The starting design was a 69-residue minibinder that laid two helices against its target, a VWFA domain-containing protein from Oscillatoriales. All structures and binding outcomes described here were predicted by computation, and none came from an assay.

Target: MDSLLEGGAAIQQRDYTLIIDKSKDMYLPDSAIGKSPWELMQESVIKLATECEKLDLDGLTVYLFSDYFKRYDQVTSADLVHIFLENQPSGKTNLADALKDAIDNYFERRALNIAKPNGETILVVTAGEIEDPERVKDIIIFAANNLQQDEELGISLIQVGNKPEVTQFFQLLDNGLQTIGARFDICNTVTIEDLENMNLTDVFINAIFS

Starting binder: SLEAAKAAWQAVQGETFAVVMKIDDYLDRHGGYGDPDDPEYARLMKENAKIHARLEPVHFAFQRLRMAQ

Predicted structure:
Amino acid sequence: MDSLLEGGAAIQQRDYTLIIDKSKDMYLPDSAIGKSPWELMQESVIKLATECEKLDLDGLTVYLFSDYFKRYDQVTSADLVHIFLENQPSGKTNLADALKDAIDNYFERRALNIAKPNGETILVVTAGEIEDPERVKDIIIFAANNLQQDEELGISLIQVGNKPEVTQFFQLLDNGLQTIGARFDICNTVTIEDLENMNLTDVFINAIFS
Amino acid sequence: SLEAAKAAWQAVQGETFAVVMKIDDYLDRHGGYGDPDDPEYARLMKENAKIHARLEPVHFAFQRLRMAQ
Repeated sequence: MDSLLEGGAAIQQRDYTLIIDKSKDMYLPDSAIGKSPWELMQESVIKLATECEKLDLDGLTVYLFSDYFKRYDQVTSADLVHIFLENQPSGKTNLADALKDAIDNYFERRALNIAKPNGETILVVTAGEIEDPERVKDIIIFAANNLQQDEELGISLIQVGNKPEVTQFFQLLDNGLQTIGARFDICNTVTIEDLENMNLTDVFINAIFS
Repeated sequence: SLEAAKAAWQAVQGETFAVVMKIDDYLDRHGGYGDPDDPEYARLMKENAKIHARLEPVHFAFQRLRMAQ
């Protein structure tokens, strides 16, 4: 069915968007390892962005969100160093507004015929308990129900830290969307630790096909 | 060295978080509003500006070394 090259081809000719939590939950250090989620996120996300940059030469779309979001277009991995400096963690984990904007941005580009031919991958990096999780769920189901193909849009949910409320919610999005009305299963989950230990090509392939 | 630069960055990042926690506590007590005429808020903003000025050089020193790897 799938060729040995099909997964590798699917991650090419694709747009990449990062949605990065900067809520106050990102600054509380983990006493076991002496790093905050914000520190762990920066280390991993710059590597991730460097690999995305190789796949999407036009640059990335990057969101930083807490109570509100900021959107940065055509971002390189070098730009992220400056973006992280100007965005220190504070506020609540309002994922819904940033996710809605990212999905609307994709559909707008699709409607204008300027989206990449293999679609888009959205990578969400968060540590905090998500505000209004029902709204986040509804946004994702709506997106899934407006796709032409399963592979057109993938959402990779990257958990920083180990809050069980975040783990449980991400597992619902990964495994439960089709039982509650989604046409396609467009989410997968990854921990920040998995990201450190995995081949990043496999992370991108899994965002599409798992 | 990369390890020395990381340690310096982590130390100032930790101090930055301590200042942000004070600002978050202030905002929680004041309905999310930072009154520029309130001396407590003005002091917190000044403290934040000082720590940010210290963060900037260690941030770039560490991140540039890490990206060169």

The binder's first helix set Trp9 against target Glu39 and Phe17 against target Tyr27 and Trp38, with a salt bridge toward either end. Its second helix gathered His52, Leu55, Glu56, His59 and Phe60 around target Leu85, then ran on toward target Ile46. Each mutant was made from, and compared with, the best design up to that point, the working design. Replacements always refer to the binder.

The first mutant was p.Gln63Met/p.Arg66Trp. Gln63 had hydrogen-bonded to target Gln42 and touched Val81, while Arg66 had bonded to the backbone of target Glu43 and leaned on Ile46. Taken together, the replacements were predicted to bind less tightly than the working design. No reliable pose emerged, and the cost could not be assigned to either one.

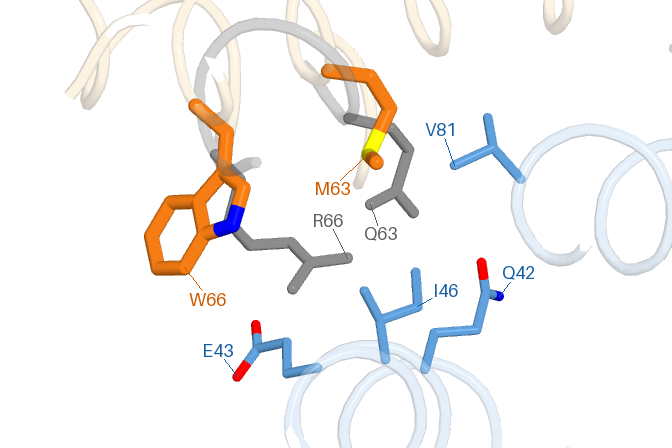
p.Gln63Met/p.Arg66Trp overlaid on the starting pose, with old side chains gray, new ones orange, and target Gln42, Glu43, Ile46 and Val81 blue. Throughout, dashed lines are the polar contacts of just the one model drawn; some don't hold up in repeat predictions, and the text doesn't count them.

Next, p.Val20Leu lengthened a first-helix side chain that rested on target Tyr27. If this replacement were made, the prediction ran, binding would probably be compromised. The mutant could not be placed with confidence, so a poor fit for leucine in this setting was only a guess.

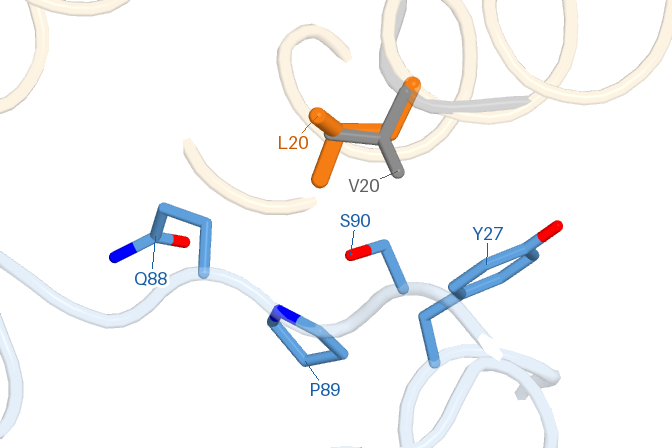
p.Val20Leu on the starting pose, near target Tyr27, Gln88 and Pro89.

In p.Phe17Lys/p.Asp28Ala, the phenylalanine had lain against target Tyr27, Ser36 and Trp38, and the aspartate had paired with target Lys24. In the model, the pair rendered the binder less sticky, with no dependable pose. Putting a charge among aromatic rings or removing the salt bridge could each have been responsible.

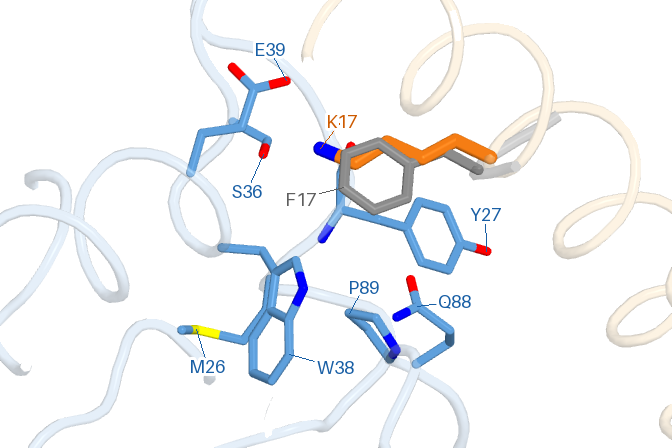
p.Phe17Lys on the starting pose, among target Tyr27, Ser36 and Trp38.

The replacement p.Gln10Asp altered a first-helix residue that only grazed target Lys35 and Glu39. As I read the prediction, it was a loss for binding. The pose was uncertain, but the new carboxylate may have been repelled by target Glu39.

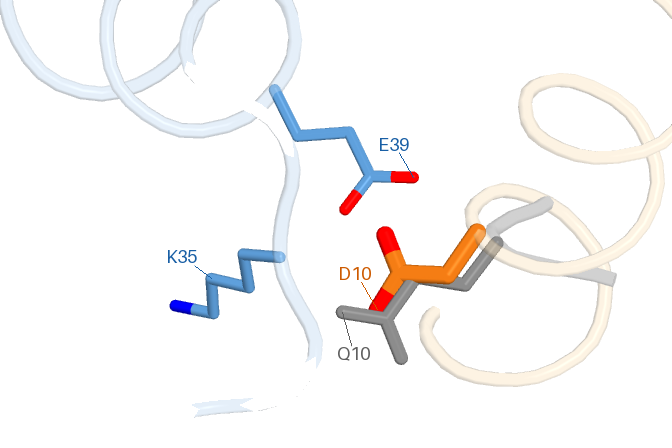
p.Gln10Asp on the starting pose, beside target Lys35 and Glu39.

Farther along that helix, p.Met21Leu changed a residue with no consistent target contact. Set against the working design, the mutant was computed to bind more weakly. It had no trustworthy pose, and the contacts did not explain the result.

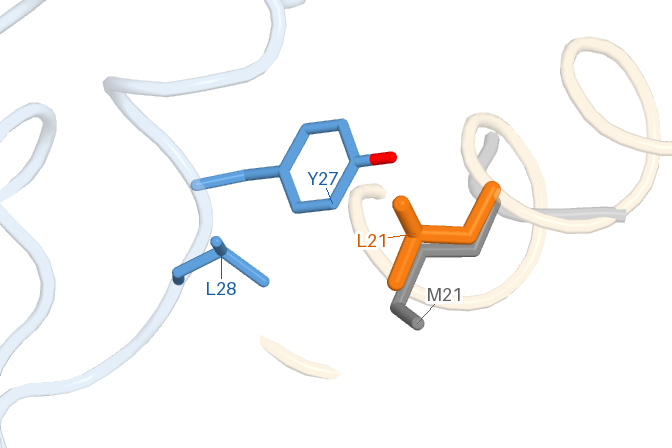
p.Met21Leu on the starting pose, near target Tyr27 and Leu28.

Near the end of the second helix, p.Met67Gly removed a side chain that lay on target Ile46 and Ser77. Taken alone, it was expected to bind less tightly than the working design. Its placement was unresolved. Glycine offers almost nothing for packing and tends to fray helices, and either could have mattered.

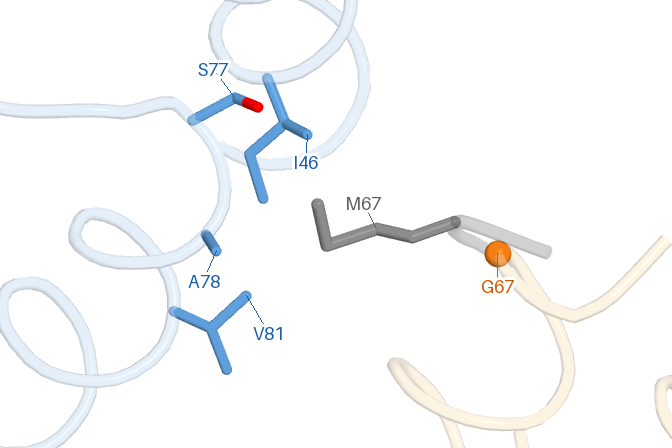
p.Met67Gly on the starting pose, by target Ile46, Ser77 and Val81.

The mutant p.Lys6Arg/p.Gln13Asn made two conservative changes in the first helix. Lys6 had formed a salt bridge with target Glu43, close to the like charge of target Lys35, and Gln13 had hydrogen-bonded to target Gln88. With both made, modelled binding was compromised. There was no clear pose to show which mattered.

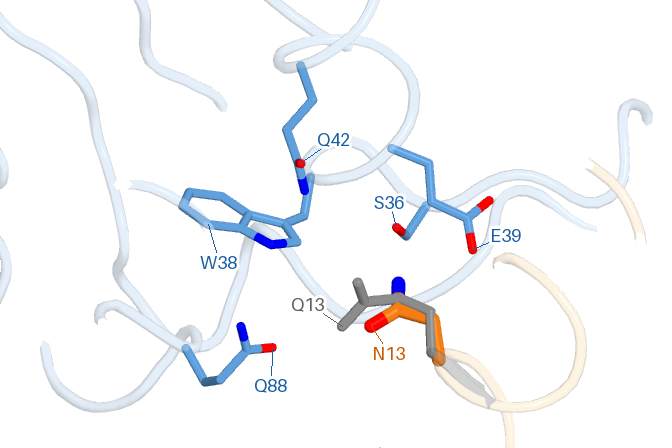
p.Gln13Asn on the starting pose, near target Trp38, Glu39 and Gln88.

Then p.Lys6Arg was tried by itself, again replacing the partner of target Glu43. In the model, it rendered the binder far stickier, and it became the working design. Arg6 kept the salt bridge and stayed near target Lys35, while binder Trp9 gained packing on target Gln42 and Glu43, and binder Gln13 on target Glu39. The broader guanidinium group may have seated this stretch of helix better. The result also pointed to Asn13 as the previous mutant's liability.

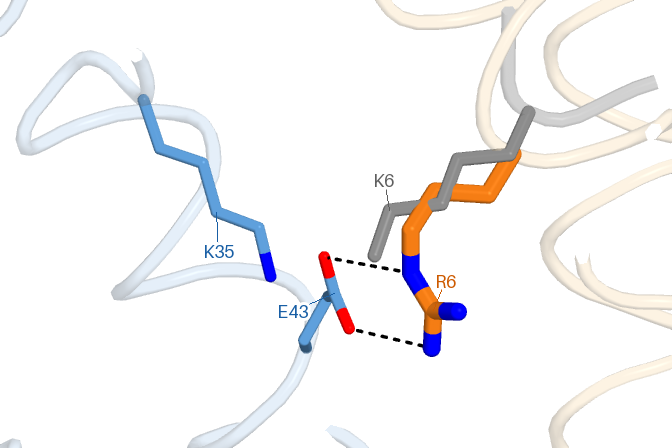
p.Lys6Arg beside target Lys35 and Glu43.

On that background, p.Gln63Met replaced a glutamine that hydrogen-bonded to target Gln42 and touched Ile46 and Val81. The way I saw it, this was a predicted gain for binding, and it was carried forward. Met63 packed against all three target residues, and binder Arg6 added packing on target Glu43. A flexible nonpolar chain probably suited this largely hydrophobic patch enough to outweigh the lost hydrogen bond.

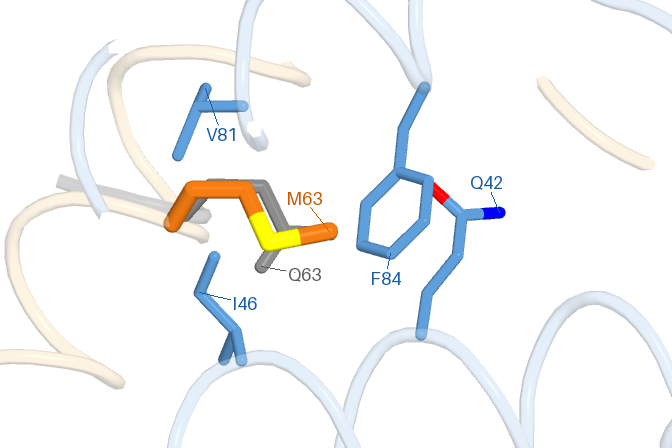
p.Gln63Met among target Gln42, Ile46, Val81 and Phe84.

In the first helix, p.Asp24Pro replaced a residue that by then hydrogen-bonded to target Tyr27. Against the working design, the mutant was computed to bind far more weakly. No convincing pose remained. Proline could not supply that side-chain bond and, lacking a backbone amide hydrogen, probably distorted the helix too.

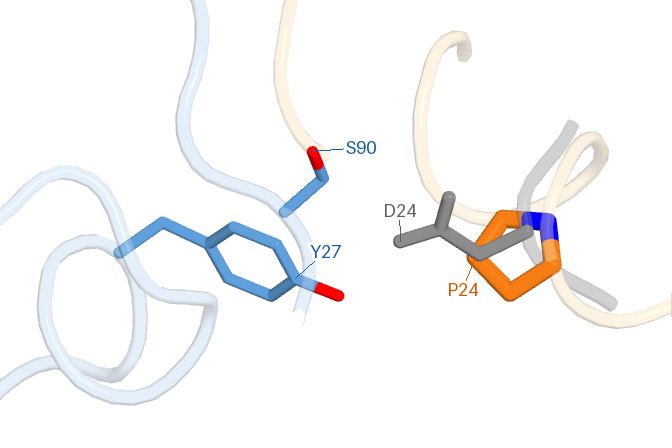
p.Asp24Pro on the earlier pose, near target Tyr27 and Ser90.

With p.Phe60Leu, the change fell on a second-helix ring that covered target Val81, His82 and Leu85. On its own, it was predicted to bind far less tightly than the working design. The binder could not be positioned reliably, and leucine was presumably too small to span the same surface.

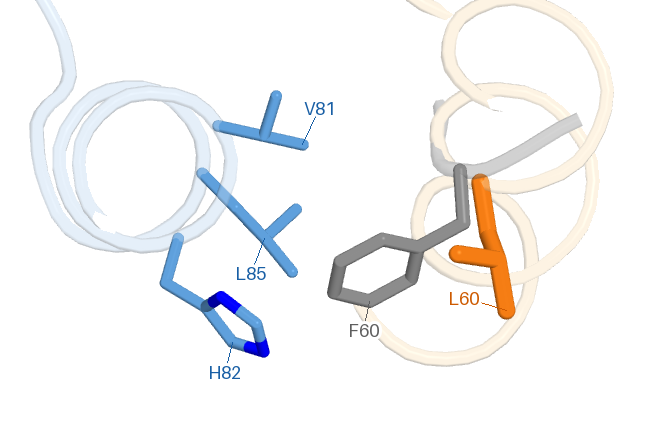
p.Phe60Leu on the earlier pose, facing target Val81, His82 and Leu85.

Two turns back, p.His52Phe changed another neighbour of target Leu85. Were it made, binding would be expected to suffer. Phe52 still touched that leucine, but the first helix's contacts changed. Binder Arg6 and Trp9 lost packing on target Glu43, Trp9 traded target Gln42 for Trp38, and new polar contacts formed with target Glu39 and Tyr27. That distant exchange may have been the cost.

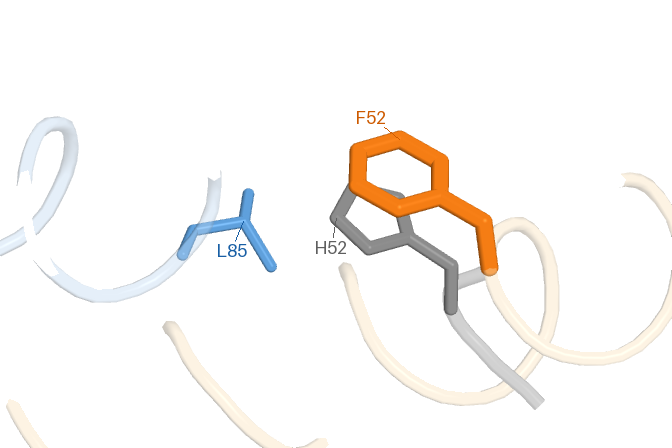
p.His52Phe beside target Leu85.

The mutant p.Arg6Met/p.Phe17Gln replaced both the arginine paired with target Glu43 and the ring lying on target Tyr27, Ser36, Trp38 and Pro89. As modelled, this left the binder far less sticky and without a settled pose. A charge pair and aromatic packing were given up together, so their shares could not be separated.

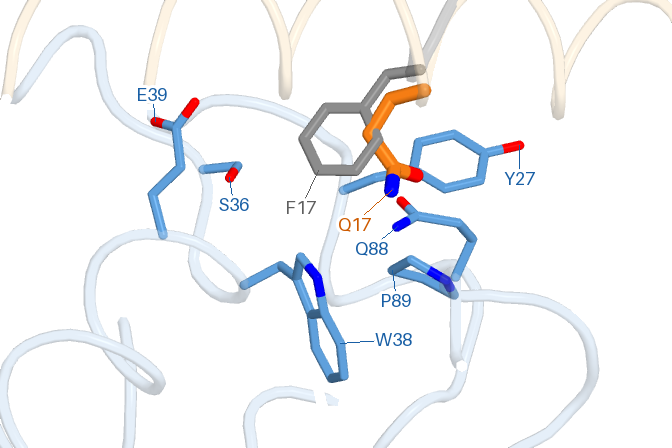
p.Phe17Gln on the earlier pose, among target Tyr27, Ser36, Trp38 and Pro89.

The replacement p.Met67Gly then returned on the Arg6 and Met63 background, where Met67 still contacted target Ile46 and Ser77. To my eye, it was a large predicted loss for binding. Again no firm pose emerged, and the agreement across two backgrounds suggested that this methionine helped anchor the helix end.

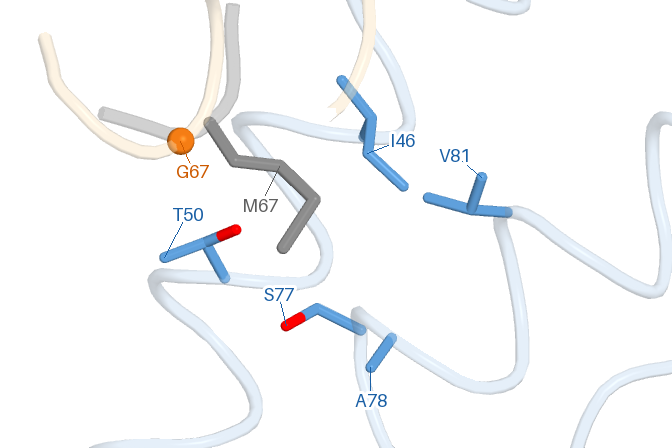
p.Met67Gly on the earlier pose, by target Ile46, Thr50 and Ser77.

Next came p.Gln13Phe/p.Arg66Trp. Gln13 had contacted target Glu39 and Gln88, while Arg66 had engaged target Glu43 and Lys47 and formed a salt bridge with Glu196. Mutant and working design were computed to bind about equally, so the working design stayed. In a shifted pose, Phe13 lay on target Tyr27, Trp38 and Pro89, and Trp66 hydrogen-bonded to target Glu43 while packing against it, Ile46 and Lys47. New aromatic packing may have offset the lost polar contacts.

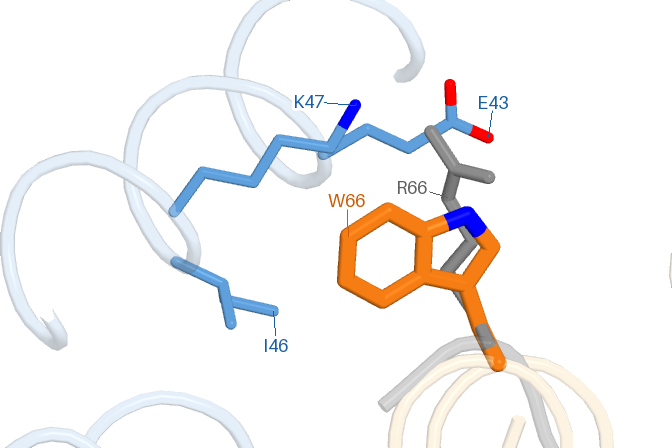
p.Arg66Trp near target Glu43, Ile46 and Lys47, with the old binder laid onto the new pose.

In p.Gln13Asn/p.Phe60Leu, the glutamine bonded to target Gln88 was shortened, and the ring over target Val81, His82 and Leu85 was removed. Taken as a pair, these were predicted to bind far less tightly than the working design. No credible pose was found. Each replacement had already looked unfavourable, and Leu60 alone could have accounted for a large drop.

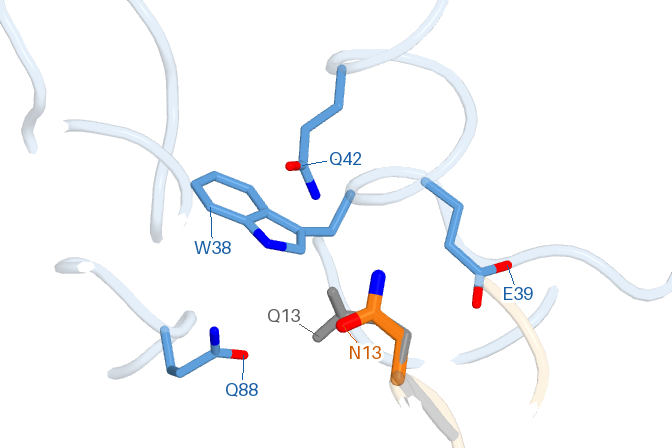
p.Gln13Asn on the earlier pose, near target Trp38, Glu39, Gln42 and Gln88.

The single replacement p.Arg66Tyr revisited the arginine that contacted target Glu43, Lys47 and Glu196. With it made, modelled binding was severely compromised. The pose shifted, and Tyr66 rested on target Glu43 and Ile46 with neither the hydrogen bond nor the salt bridge. Those losses probably mattered. Tryptophan had kept a bond to target Glu43, although its companion Phe13 clouded the comparison.

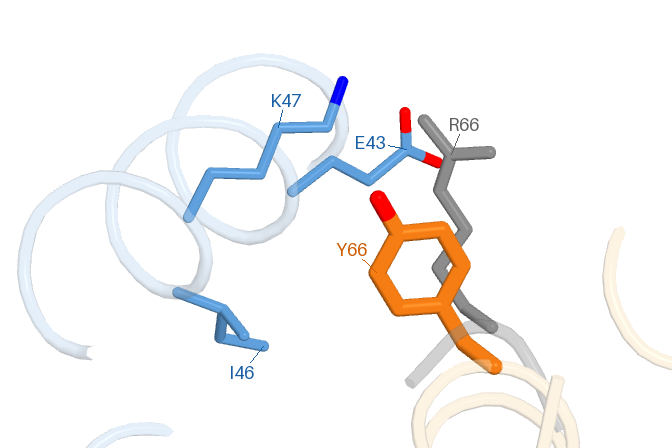
p.Arg66Tyr near target Glu43, Ile46 and Lys47, with the old binder laid onto the new pose.

In p.Gln13Ser/p.Val20Leu, the glutamine had touched target Glu39 and bonded to Gln88, and the valine had rested on target Tyr27 and Gln88. In the model, the pair rendered the binder stickier, and both were kept. Ser13 retained only the Glu39 contact, while Leu20 kept valine's partners and added a backbone hydrogen bond to target Tyr27. Binder Asn48 now bonded to target Gln88, and binder Asp24 left target Tyr27 for a salt bridge with Lys24. Since Leu20 had been unfavourable in the starting design, its effect may have depended on Ser13 or the intervening changes, and neither replacement could take sole credit.

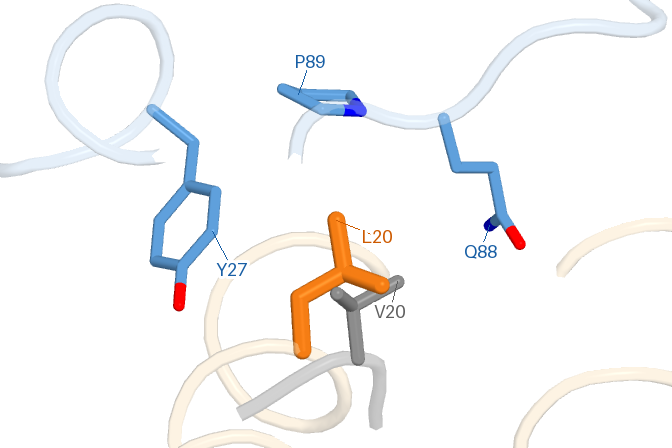
p.Val20Leu beside target Tyr27, Gln88 and Pro89.

The best design overall thus carried p.Lys6Arg/p.Gln13Ser/p.Val20Leu/p.Gln63Met. It had a confidently modelled interface and was predicted to bind far better than the start.

Final binder: SLEAARAAWQAVSGETFAVLMKIDDYLDRHGGYGDPDDPEYARLMKENAKIHARLEPVHFAFMRLRMAQ

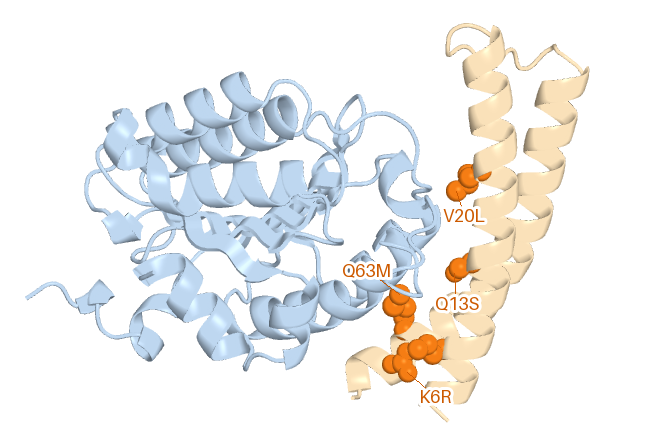
The whole final complex, with the target pale blue, the binder pale orange and the side chains that differ from the start as orange spheres.

On the binder's first helix, the predictions favoured arginine over lysine at position 6, facing target Glu43, with Trp9 packed nearby. They were consistent with a need for an aromatic ring at 17 against target Tyr27 and Trp38, though that position was never changed alone. Serine at 13 and leucine at 20 were favoured as a pair.

On the second helix, they favoured broad nonpolar cover of target Ile46, Val81 and Leu85, supplied by phenylalanine at 60 and methionines at 63 and 67. More hydrophobicity was not always better. Histidine was preferred to phenylalanine at 52, and arginine, which reached target Glu43 and Glu196, was much preferred to tyrosine at 66.

The predictions argued against aspartate at binder position 10, asparagine at 13, leucine at 21 or 60, proline at 24 and glycine at 67. Even conservative replacements moved predicted binding a long way on this surface, so each was best judged in the company of its neighbours.